The target is a lysozyme inhibitor LprI-like N-terminal domain-containing protein from Sphingopyxis.

Target sequence: MILALFYLAVAVAEDSPVDCDNQRYQVEMNYCAGKAYEVADAALNAQWKLTVAEMRSRDKMIDRRYDSQPTHYDTLLAAQRAWLTYRDQQCLTESFAARGGSMAPMLHSGCMERLTEARTAELKALVEEY

Starting minibinder: MTAEEKYQIVKAKAKAEVREAKANGDEELGYDAIEYYRNYSINEIGLSYPGAHKFLEEMLRLLA

Computed backbone of the complex, before any changes:
């Protein structure tokens, strides 16, 4: 997409206070892990919009004369809300392996990135239908 | 004193120390200060992890 190329060039050119390709200190590793989660979160939000649009489109085809079950969108939204709660609590739990230490925020960010990337793949699979 | 008021005091102290480290060209002292105040804010004040990430970004930009 042409707009994506514009944003990519500008965003990539912005200075980071840390070189995340050459991390030397714990504070740098914590920062870079947080940034990686931010990227994963942005990708999830982008995919969410696409998946919602598809589910709403499928919902228009429900014949309510013969189908009283929840819409595609309603169950998707309920699943996403449950997943958000799960992600947040799981990642707190994983960070507690280093409870009170300087590594705990990095473990949290790593978990947040991992689970968010996995959820994005699940949302993408929903629109790819087999 | 509320947790937010305590945090603002700690943040002001962290900023002062990071600015001094920058002025002296002492990168390692700056990183040590950032780590100390971040850990203190989480462990003693209850700063959330999103808040700790914001703190880290602000301090690293001051030191850079």
């Amino acid at each position: 997409m042409i707009l994506a190329l514009f944003y990519l060039a500008v965003a990539v050119a912005e200075d980071s206070p840390v070189d995340c390709d050459n991390q030397r200190y714990q504070v740098e590793m914590n920062y870079c892990a947080g940034k990686a989660y931010e990227v994963a979160d942005a990708a999830l939000n982008a995919q969410w919009k696409l998946t919602v649009a598809e589910m709403r489109s499928r919902d228009k085809m429900i014949d309510r004369r013969y189908d009283s079950q929840p819409t595609h969108y309603d169950t998707l939204l309920a699943a996403q809300r449950a997943w958000l709660t799960y992600r947040d609590q799981q990642c707190l739990t994983e960070s507690f392996a280093a409870r009170g230490g300087s590594m705990a925020p990095m473990l949290h960010s790593g978990c947040m990135e991992r689970l968010t990337e996995a959820r994005t793949a699940e949302l993408k699979a929903l629109v790819e239908e087999y | 004193m509320t947790a937010e008021e305590k945090y603002q005091i700690v943040k002001a102290k962290a900023k002062a120390e990071v600015r001094e480290a920058k002025a002296n060209g002492d990168e390692e002292l700056g990183y040590d200060a950032i780590e100390y105040y971040r850990n203190y804010s989480i462990n003693e004040i209850g700063l959330s992890y999103p808040g700790a990430h914001k703190f880290l970004e602000e301090m690293l930009r001051l030191l850079a």

All structures and outcomes here are computed predictions, and none is measured.

Trial 1 makes E28K/E35Q in the starting binder, the first working design. Binder Glu28 grazes target Tyr25, while Glu35 lies against target Val27 and hydrogen-bonds to Ser102. The predicted effect on binding is null, so the pair is not kept. Lys28 has no stable partner and Gln35 retains only target Val27, which suggests that the Ser102 bond is dispensable here.

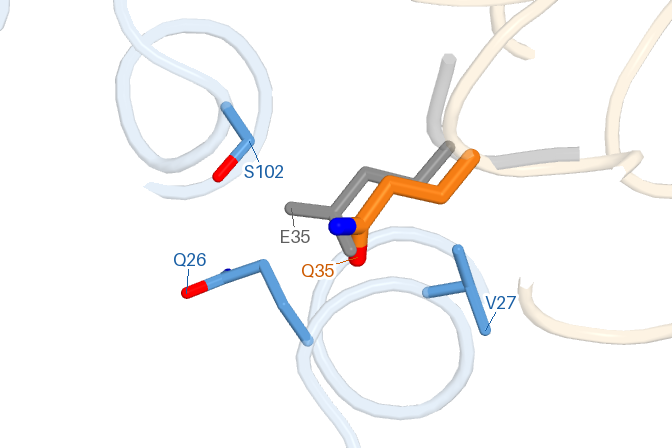
E35Q near target Gln26, Val27 and Ser102, with the old side chain gray, the new one orange and target residues blue. These views use one predicted model apiece and draw its polar contacts as dashes; the text counts only contacts that most of the models share.

Trial 2 is E28V, at the same glancing contact with target Tyr25. With it in place, the binder is predicted to underperform the working design. No reliable bound arrangement emerges. So light a contact hardly explains this, but β-branched valine may suit helix 2 less well than glutamate or lysine.

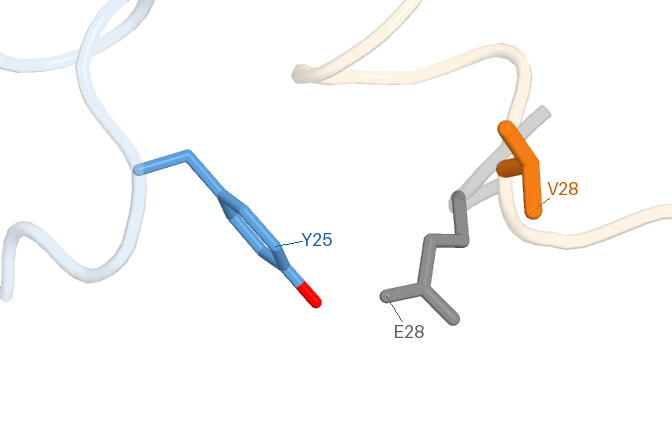
E28V laid onto the earlier design's pose, beside target Tyr25.

Trial 3, Y49F, alters a helix 3 tyrosine that sits among target Leu92, Ser95, Pro105 and His108 and hydrogen-bonds to Ser95. The substitution leaves the modelled hold on the target about as it was and is not carried forward. Phe49 keeps those neighbours and adds target Ala104, so the ring seems to matter more than the hydroxyl.

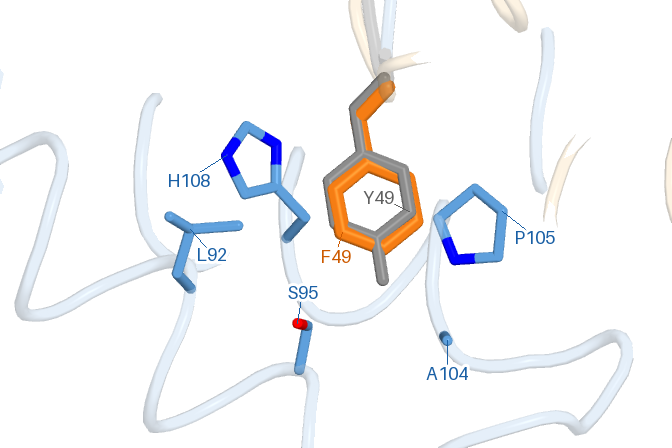
Y49F among target Leu92, Ser95, Ala104, Pro105 and His108.

Trial 4 is L56Y, where helix 3 rests on target Val27, Asn30 and Tyr31. Built into the working design, it loosens predicted binding. The binder's placement becomes uncertain, perhaps because a rigid phenol is too large for the space leucine fills.

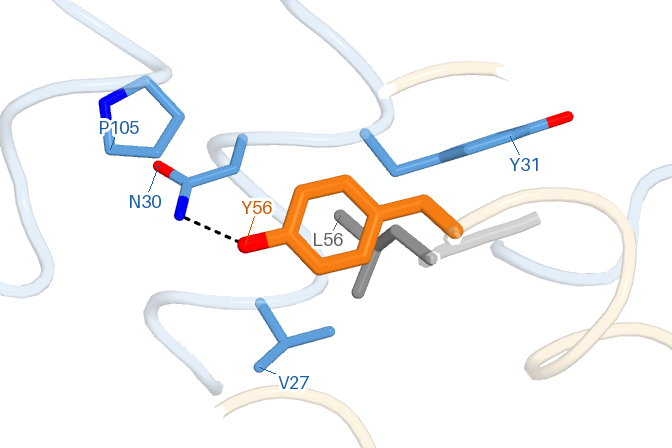
L56Y with target Val27, Asn30, Tyr31 and Pro105.

Trial 5, Y49I/A64R, replaces the ring beside target Pro105 and His108 and the terminal alanine touching target Pro17. The pair is predicted to disfavor binding. There is no dependable complex to inspect. Loss of the ring is a plausible cause, but this trial cannot separate the substitutions.

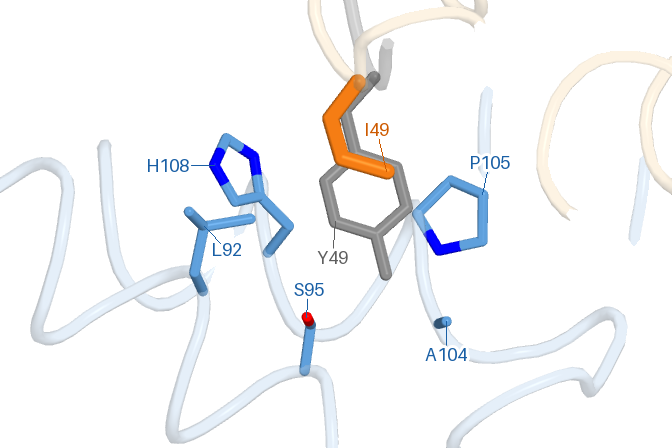
Y49I among target Leu92, Ser95, Pro105 and His108.

Trial 6 is Y31T/L60N. Binder Tyr31 lies on target Tyr25 and Val27 and hydrogen-bonds to target Glu28, while binder Leu60 covers target Pro17, Val18 and Tyr31. The computed effect on binding is strongly unfavorable. The bound pose is unresolved. Smaller polar side chains probably cover these nonpolar surfaces poorly, though the share of each is unknown.

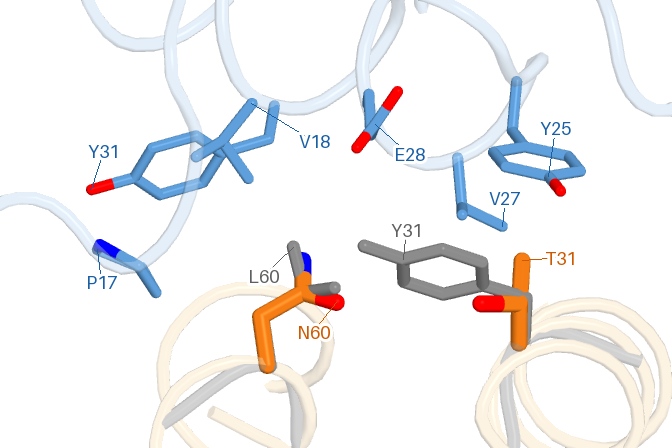
Y31T/L60N laid onto the earlier design's pose, with target Pro17, Val18, Tyr25, Val27, Glu28 and Tyr31.

Trial 7, Y49L, changes the tyrosine that meets target Leu92, Ser95, Pro105 and His108. With leucine there, the binder is expected to fall short of the working design. It finds no convincing pose. Since phenylalanine is tolerated, the site seems to need a broad, flat ring as well as hydrophobicity.

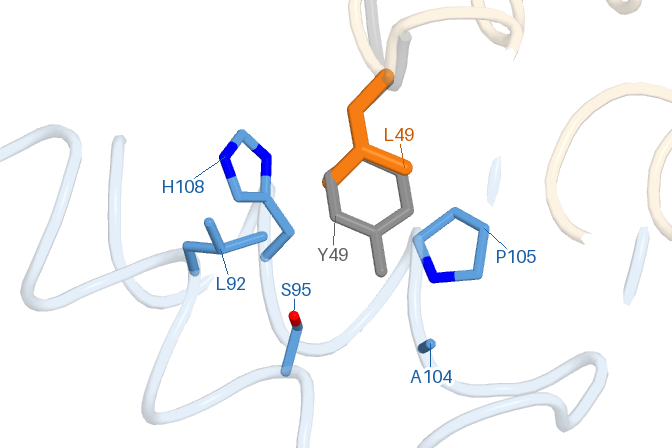
Y49L among target Leu92, Ser95, Pro105 and His108.

Trial 8, A64Q, lengthens the terminal residue resting on target Pro17. The predicted hold stays about the same, and alanine remains. Gln64 also touches Pro17, and its amide apparently finds nothing more to do.

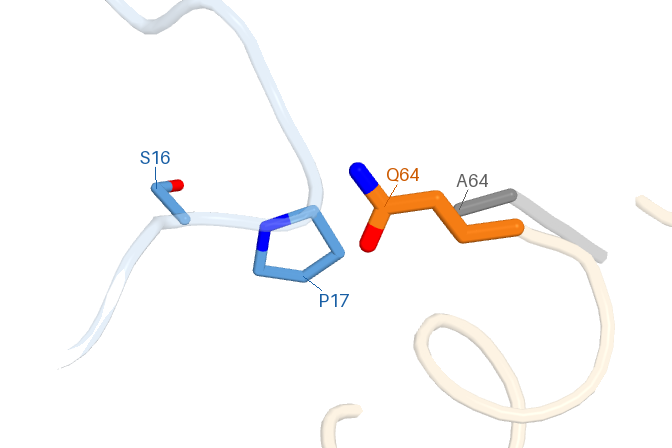
A64Q beside target Ser16 and Pro17.

Trial 9, Y31H/E35P, replaces helix 2 residues that both touch target Val27 and hydrogen-bond to target Glu28 and Ser102, respectively. Introduced into the working design, the pair weakens modelled binding. The new contacts cannot be assigned reliably. Proline lacks a backbone NH and may distort the helix, although histidine could also contribute.

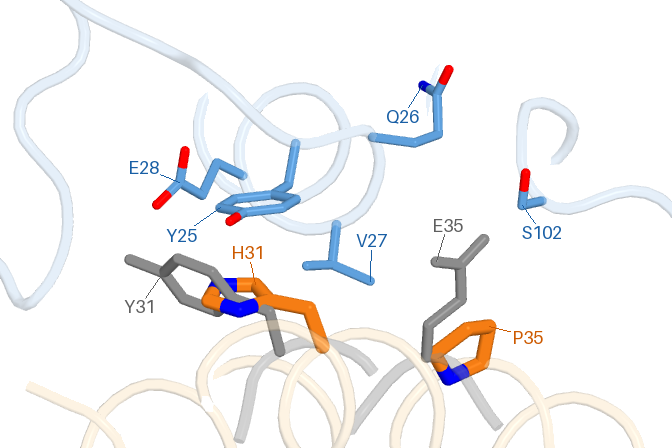
Y31H/E35P with target Tyr25, Val27, Glu28 and Ser102.

Trial 10, Y49F/L56M, changes the tyrosine bonded to target Ser95 and the leucine against target Val27, Asn30 and Tyr31. The pair has a neutral influence on predicted binding and is set aside. Phe49 again adds target Ala104, and Met56 keeps Val27 and Asn30 but not Tyr31. Elsewhere, binder Arg38 leaves target Asn30, and binder Asn39 trades packing against target Ser102 for a hydrogen bond. Flexible methionine may fit where tyrosine cannot.

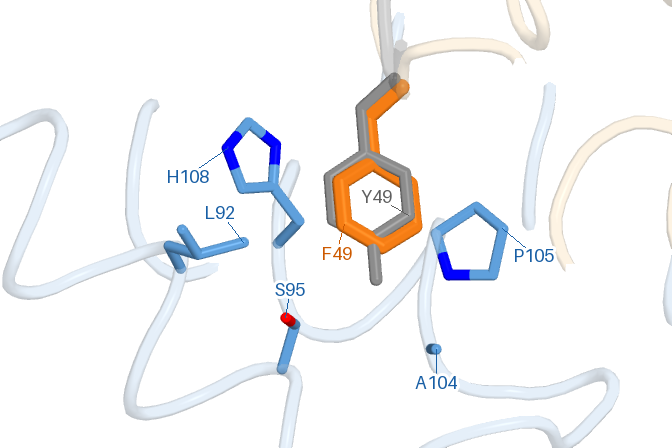
Y49F with target Leu92, Ser95, Ala104, Pro105 and His108.

Trial 11, Y49N, puts a small amide in place of the ring lying along target Leu92, Ser95, Pro105 and His108. Its predicted effect on binding is unfavorable, so the starting sequence is still the working design. No trustworthy pose results, consistent with a need for aromatic packing here.

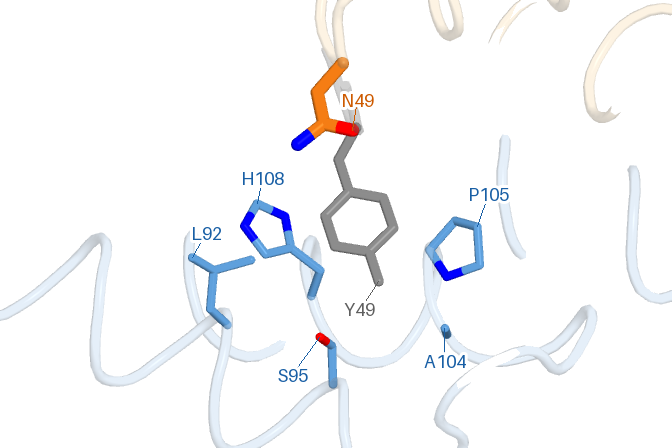
Y49N among target Leu92, Ser95, Pro105 and His108.

Trial 12 is E57V/R61N, in helix 3, where Glu57 contacts target Tyr31 and Arg61 contacts target Pro17. With both in place, the binder is predicted to outperform the working design, and it takes over that role. Val57 stays on target Tyr31, while Asn61 only brushes Pro17. Binder Glu35, His53 and Leu60 lose contact with target Val27, Tyr31 and Val18, respectively, so the contacts do not explain the gain. Valine may suit the aromatic surface better than a carboxylate does, or removing arginine may help.

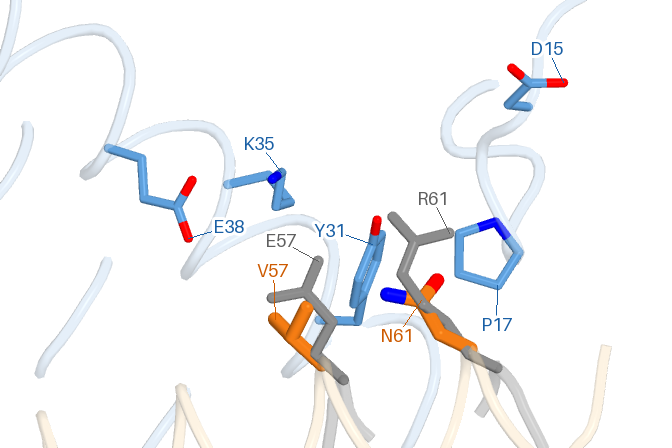
E57V/R61N with target Asp15, Pro17, Tyr31, Lys35 and Glu38.

Trial 13, Y31L, replaces the binder ring spanning target Tyr25, Val27 and Glu28. It leaves the computed hold looser than the working design's. Leu31 still touches Tyr25 and Val27 but loses target Glu28, hydrogen bond included. That loss may contribute, or leucine's branched shape may simply fit poorly.

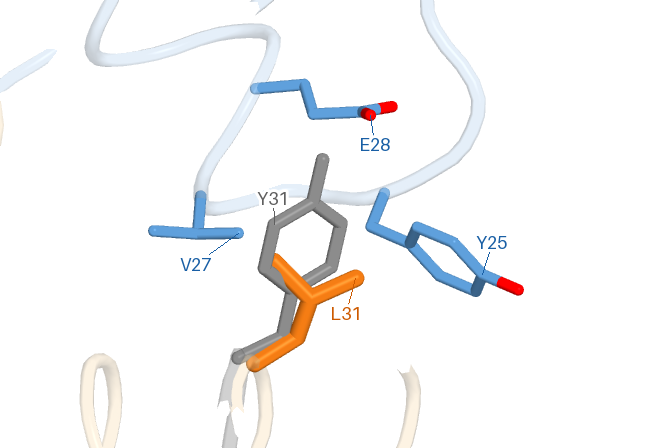
Y31L beside target Tyr25, Val27 and Glu28.

Trial 14, R38E, reverses the charge of a helix 2 residue that touches target Asn30 and hydrogen-bonds to the backbone of target Ser102. Engineered into the working design, it greatly tightens predicted binding and is kept. Glu38 hydrogen-bonds to Asn30. Binder Ile34 and Glu35 pick up packing against target Val27, and binder Tyr49 regains its bond to target Ser95 while losing Leu92. The shorter side chain may pair well with the Asn30 amide and let the helix settle more comfortably.

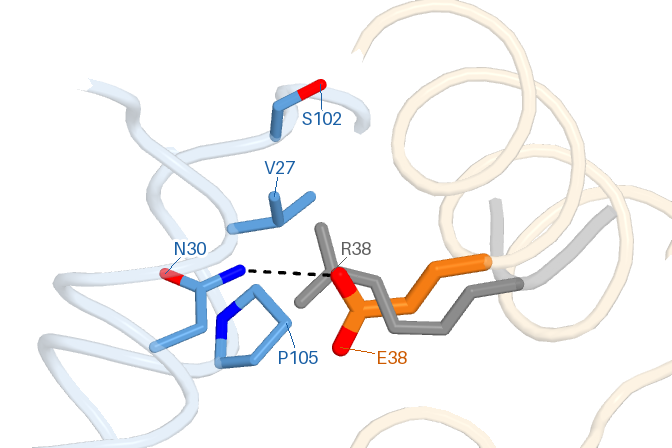
R38E with target Val27, Asn30, Ser102 and Pro105.

Trial 15, Y31G/L60A, trims away the ring on target Tyr25, Val27 and Glu28 and the leucine on target Pro17, Val18 and Tyr31. The pair strongly disfavors modelled binding. The binder has no well-defined placement. Lost nonpolar packing and a helix destabilized by glycine are both possible causes.

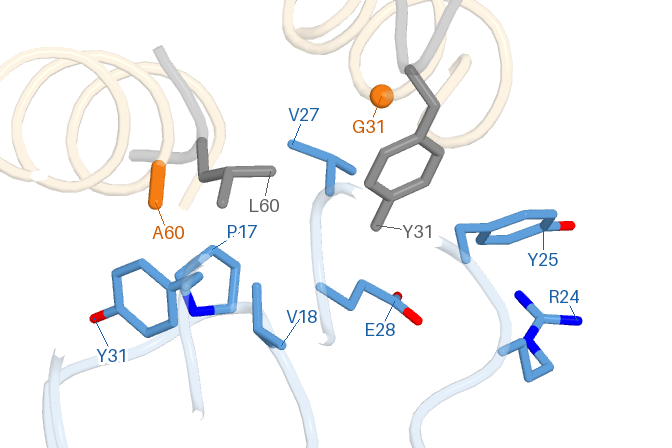
Y31G/L60A with target Pro17, Val18, Tyr25, Val27, Glu28 and Tyr31.

Trial 16, Y31A/I42V, shortens the tyrosine bonded to target Glu28 and an isoleucine that skims target Pro105. The expected effect on binding is null, and the working design stands. Ala31 touches only target Tyr25, and Val42 has no consistent contact. Binder Glu28 now packs against target Tyr25, and binder Leu60 against target Val27, which may compensate. The ring at 31 and its hydrogen bond are therefore not essential in this combination.

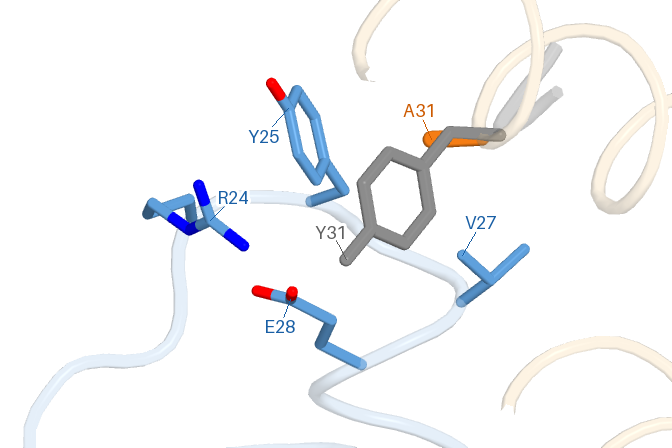
Y31A beside target Arg24, Tyr25, Val27 and Glu28.

Trial 17 makes A64R alone, at the terminal contact with target Pro17. With arginine in place, the binder is predicted to surpass the working design, and the substitution is carried forward. Arg64 keeps Pro17 and hydrogen-bonds to the backbone of target Ser16, a likely benefit of its long reach and donor-rich tip. This points toward Y49I as the liability in trial 5, although the background differs.

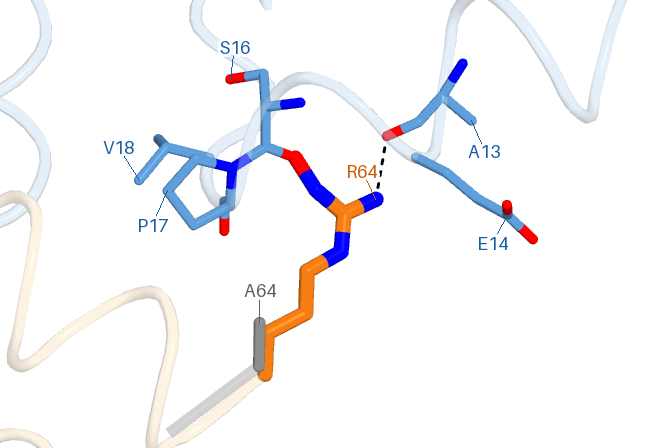
A64R with target Glu14, Ser16, Pro17 and Val18.

Trial 18, R64Y, replaces that arginine at target Ser16 and Pro17. It leaves the predicted hold far looser. Tyr64 lies on target Pro17 and Val18 and hydrogen-bonds to target Glu28, but the Ser16 bond is gone. Binder Leu60 shifts from target Pro17 to Val27, while binder Leu56 loses Val27 and Asn61 loses Pro17. The ring appears to win its own contacts at the expense of helix 3 packing.

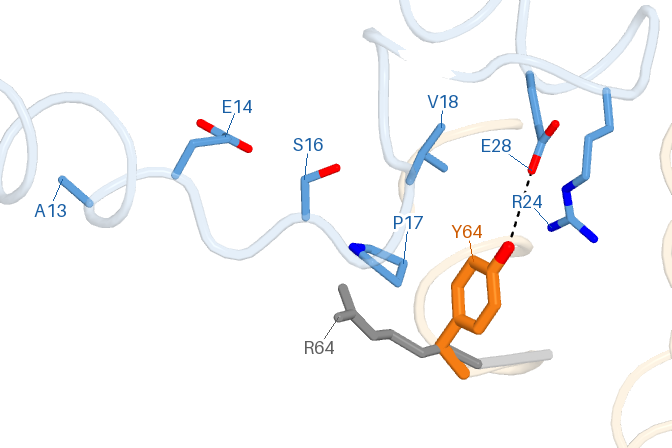
R64Y with target Ser16, Pro17, Val18 and Glu28.

Trial 19 is E35F/N43D. Binder Glu35 touches target Val27 and hydrogen-bonds to Ser102, and binder Asn43 bonds to the backbone of target Gly100. Placed in the working design, the pair sharply weakens computed binding. Phe35 keeps its neighbours without the hydrogen bond, and Asp43 scarcely reaches Gly100. Binder Tyr31 also loses target Val27, and Tyr49 its bond to target Ser95. Aspartate cannot donate to a backbone carbonyl as asparagine can, which may matter, but neither substitution is isolated.

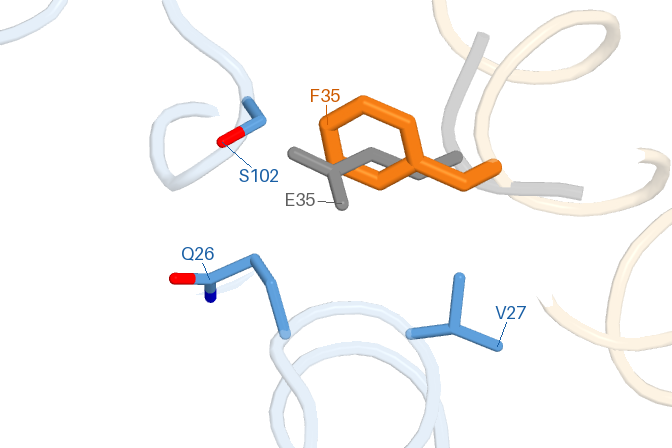
E35F beside target Gln26, Val27 and Ser102.

The best design overall comes from trial 17 and carries R38E/E57V/R61N/A64R. It is predicted to bind far better than the start, with a confidently modelled interface.

Final sequence: MTAEEKYQIVKAKAKAEVREAKANGDEELGYDAIEYYENYSINEIGLSYPGAHKFLVEMLNLLR

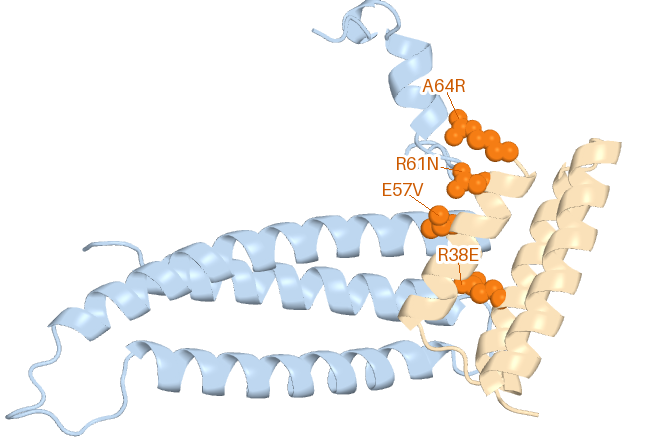
The final complex, with the target pale blue, the binder pale orange and side chains that differ from the start as orange spheres.

The predictions favor two binder helices covering the target's nonpolar surface, with polar side chains matched to nearby partners. On helix 3, they favor tyrosine or phenylalanine at 49 against target Pro105 and His108, leucine or methionine at 56, and leucine at 60, although 60 is only varied together with 31. Val57 and Asn61 help as a pair, and terminal Arg64 reaches the target's Ser16 backbone. On helix 2, the largest gain comes from glutamate at 38, facing target Asn30. Binder Tyr31, Glu35 and Asn43 are reasonable to retain, though Ala31 and Gln35 are each tolerated within a pair. Binder Glu27, Ile34 and His53 meet target Arg24, Val27 and Glu38, respectively, but their importance is untested.

The predictions disfavor the nonaromatic residues tried at binder position 49, tyrosine at 56 or 64, valine at 28 and leucine at 31. On the evidence of paired substitutions, they also argue against proline or glycine in helix 2, shrinking 31 and 60 together, and E35F/N43D.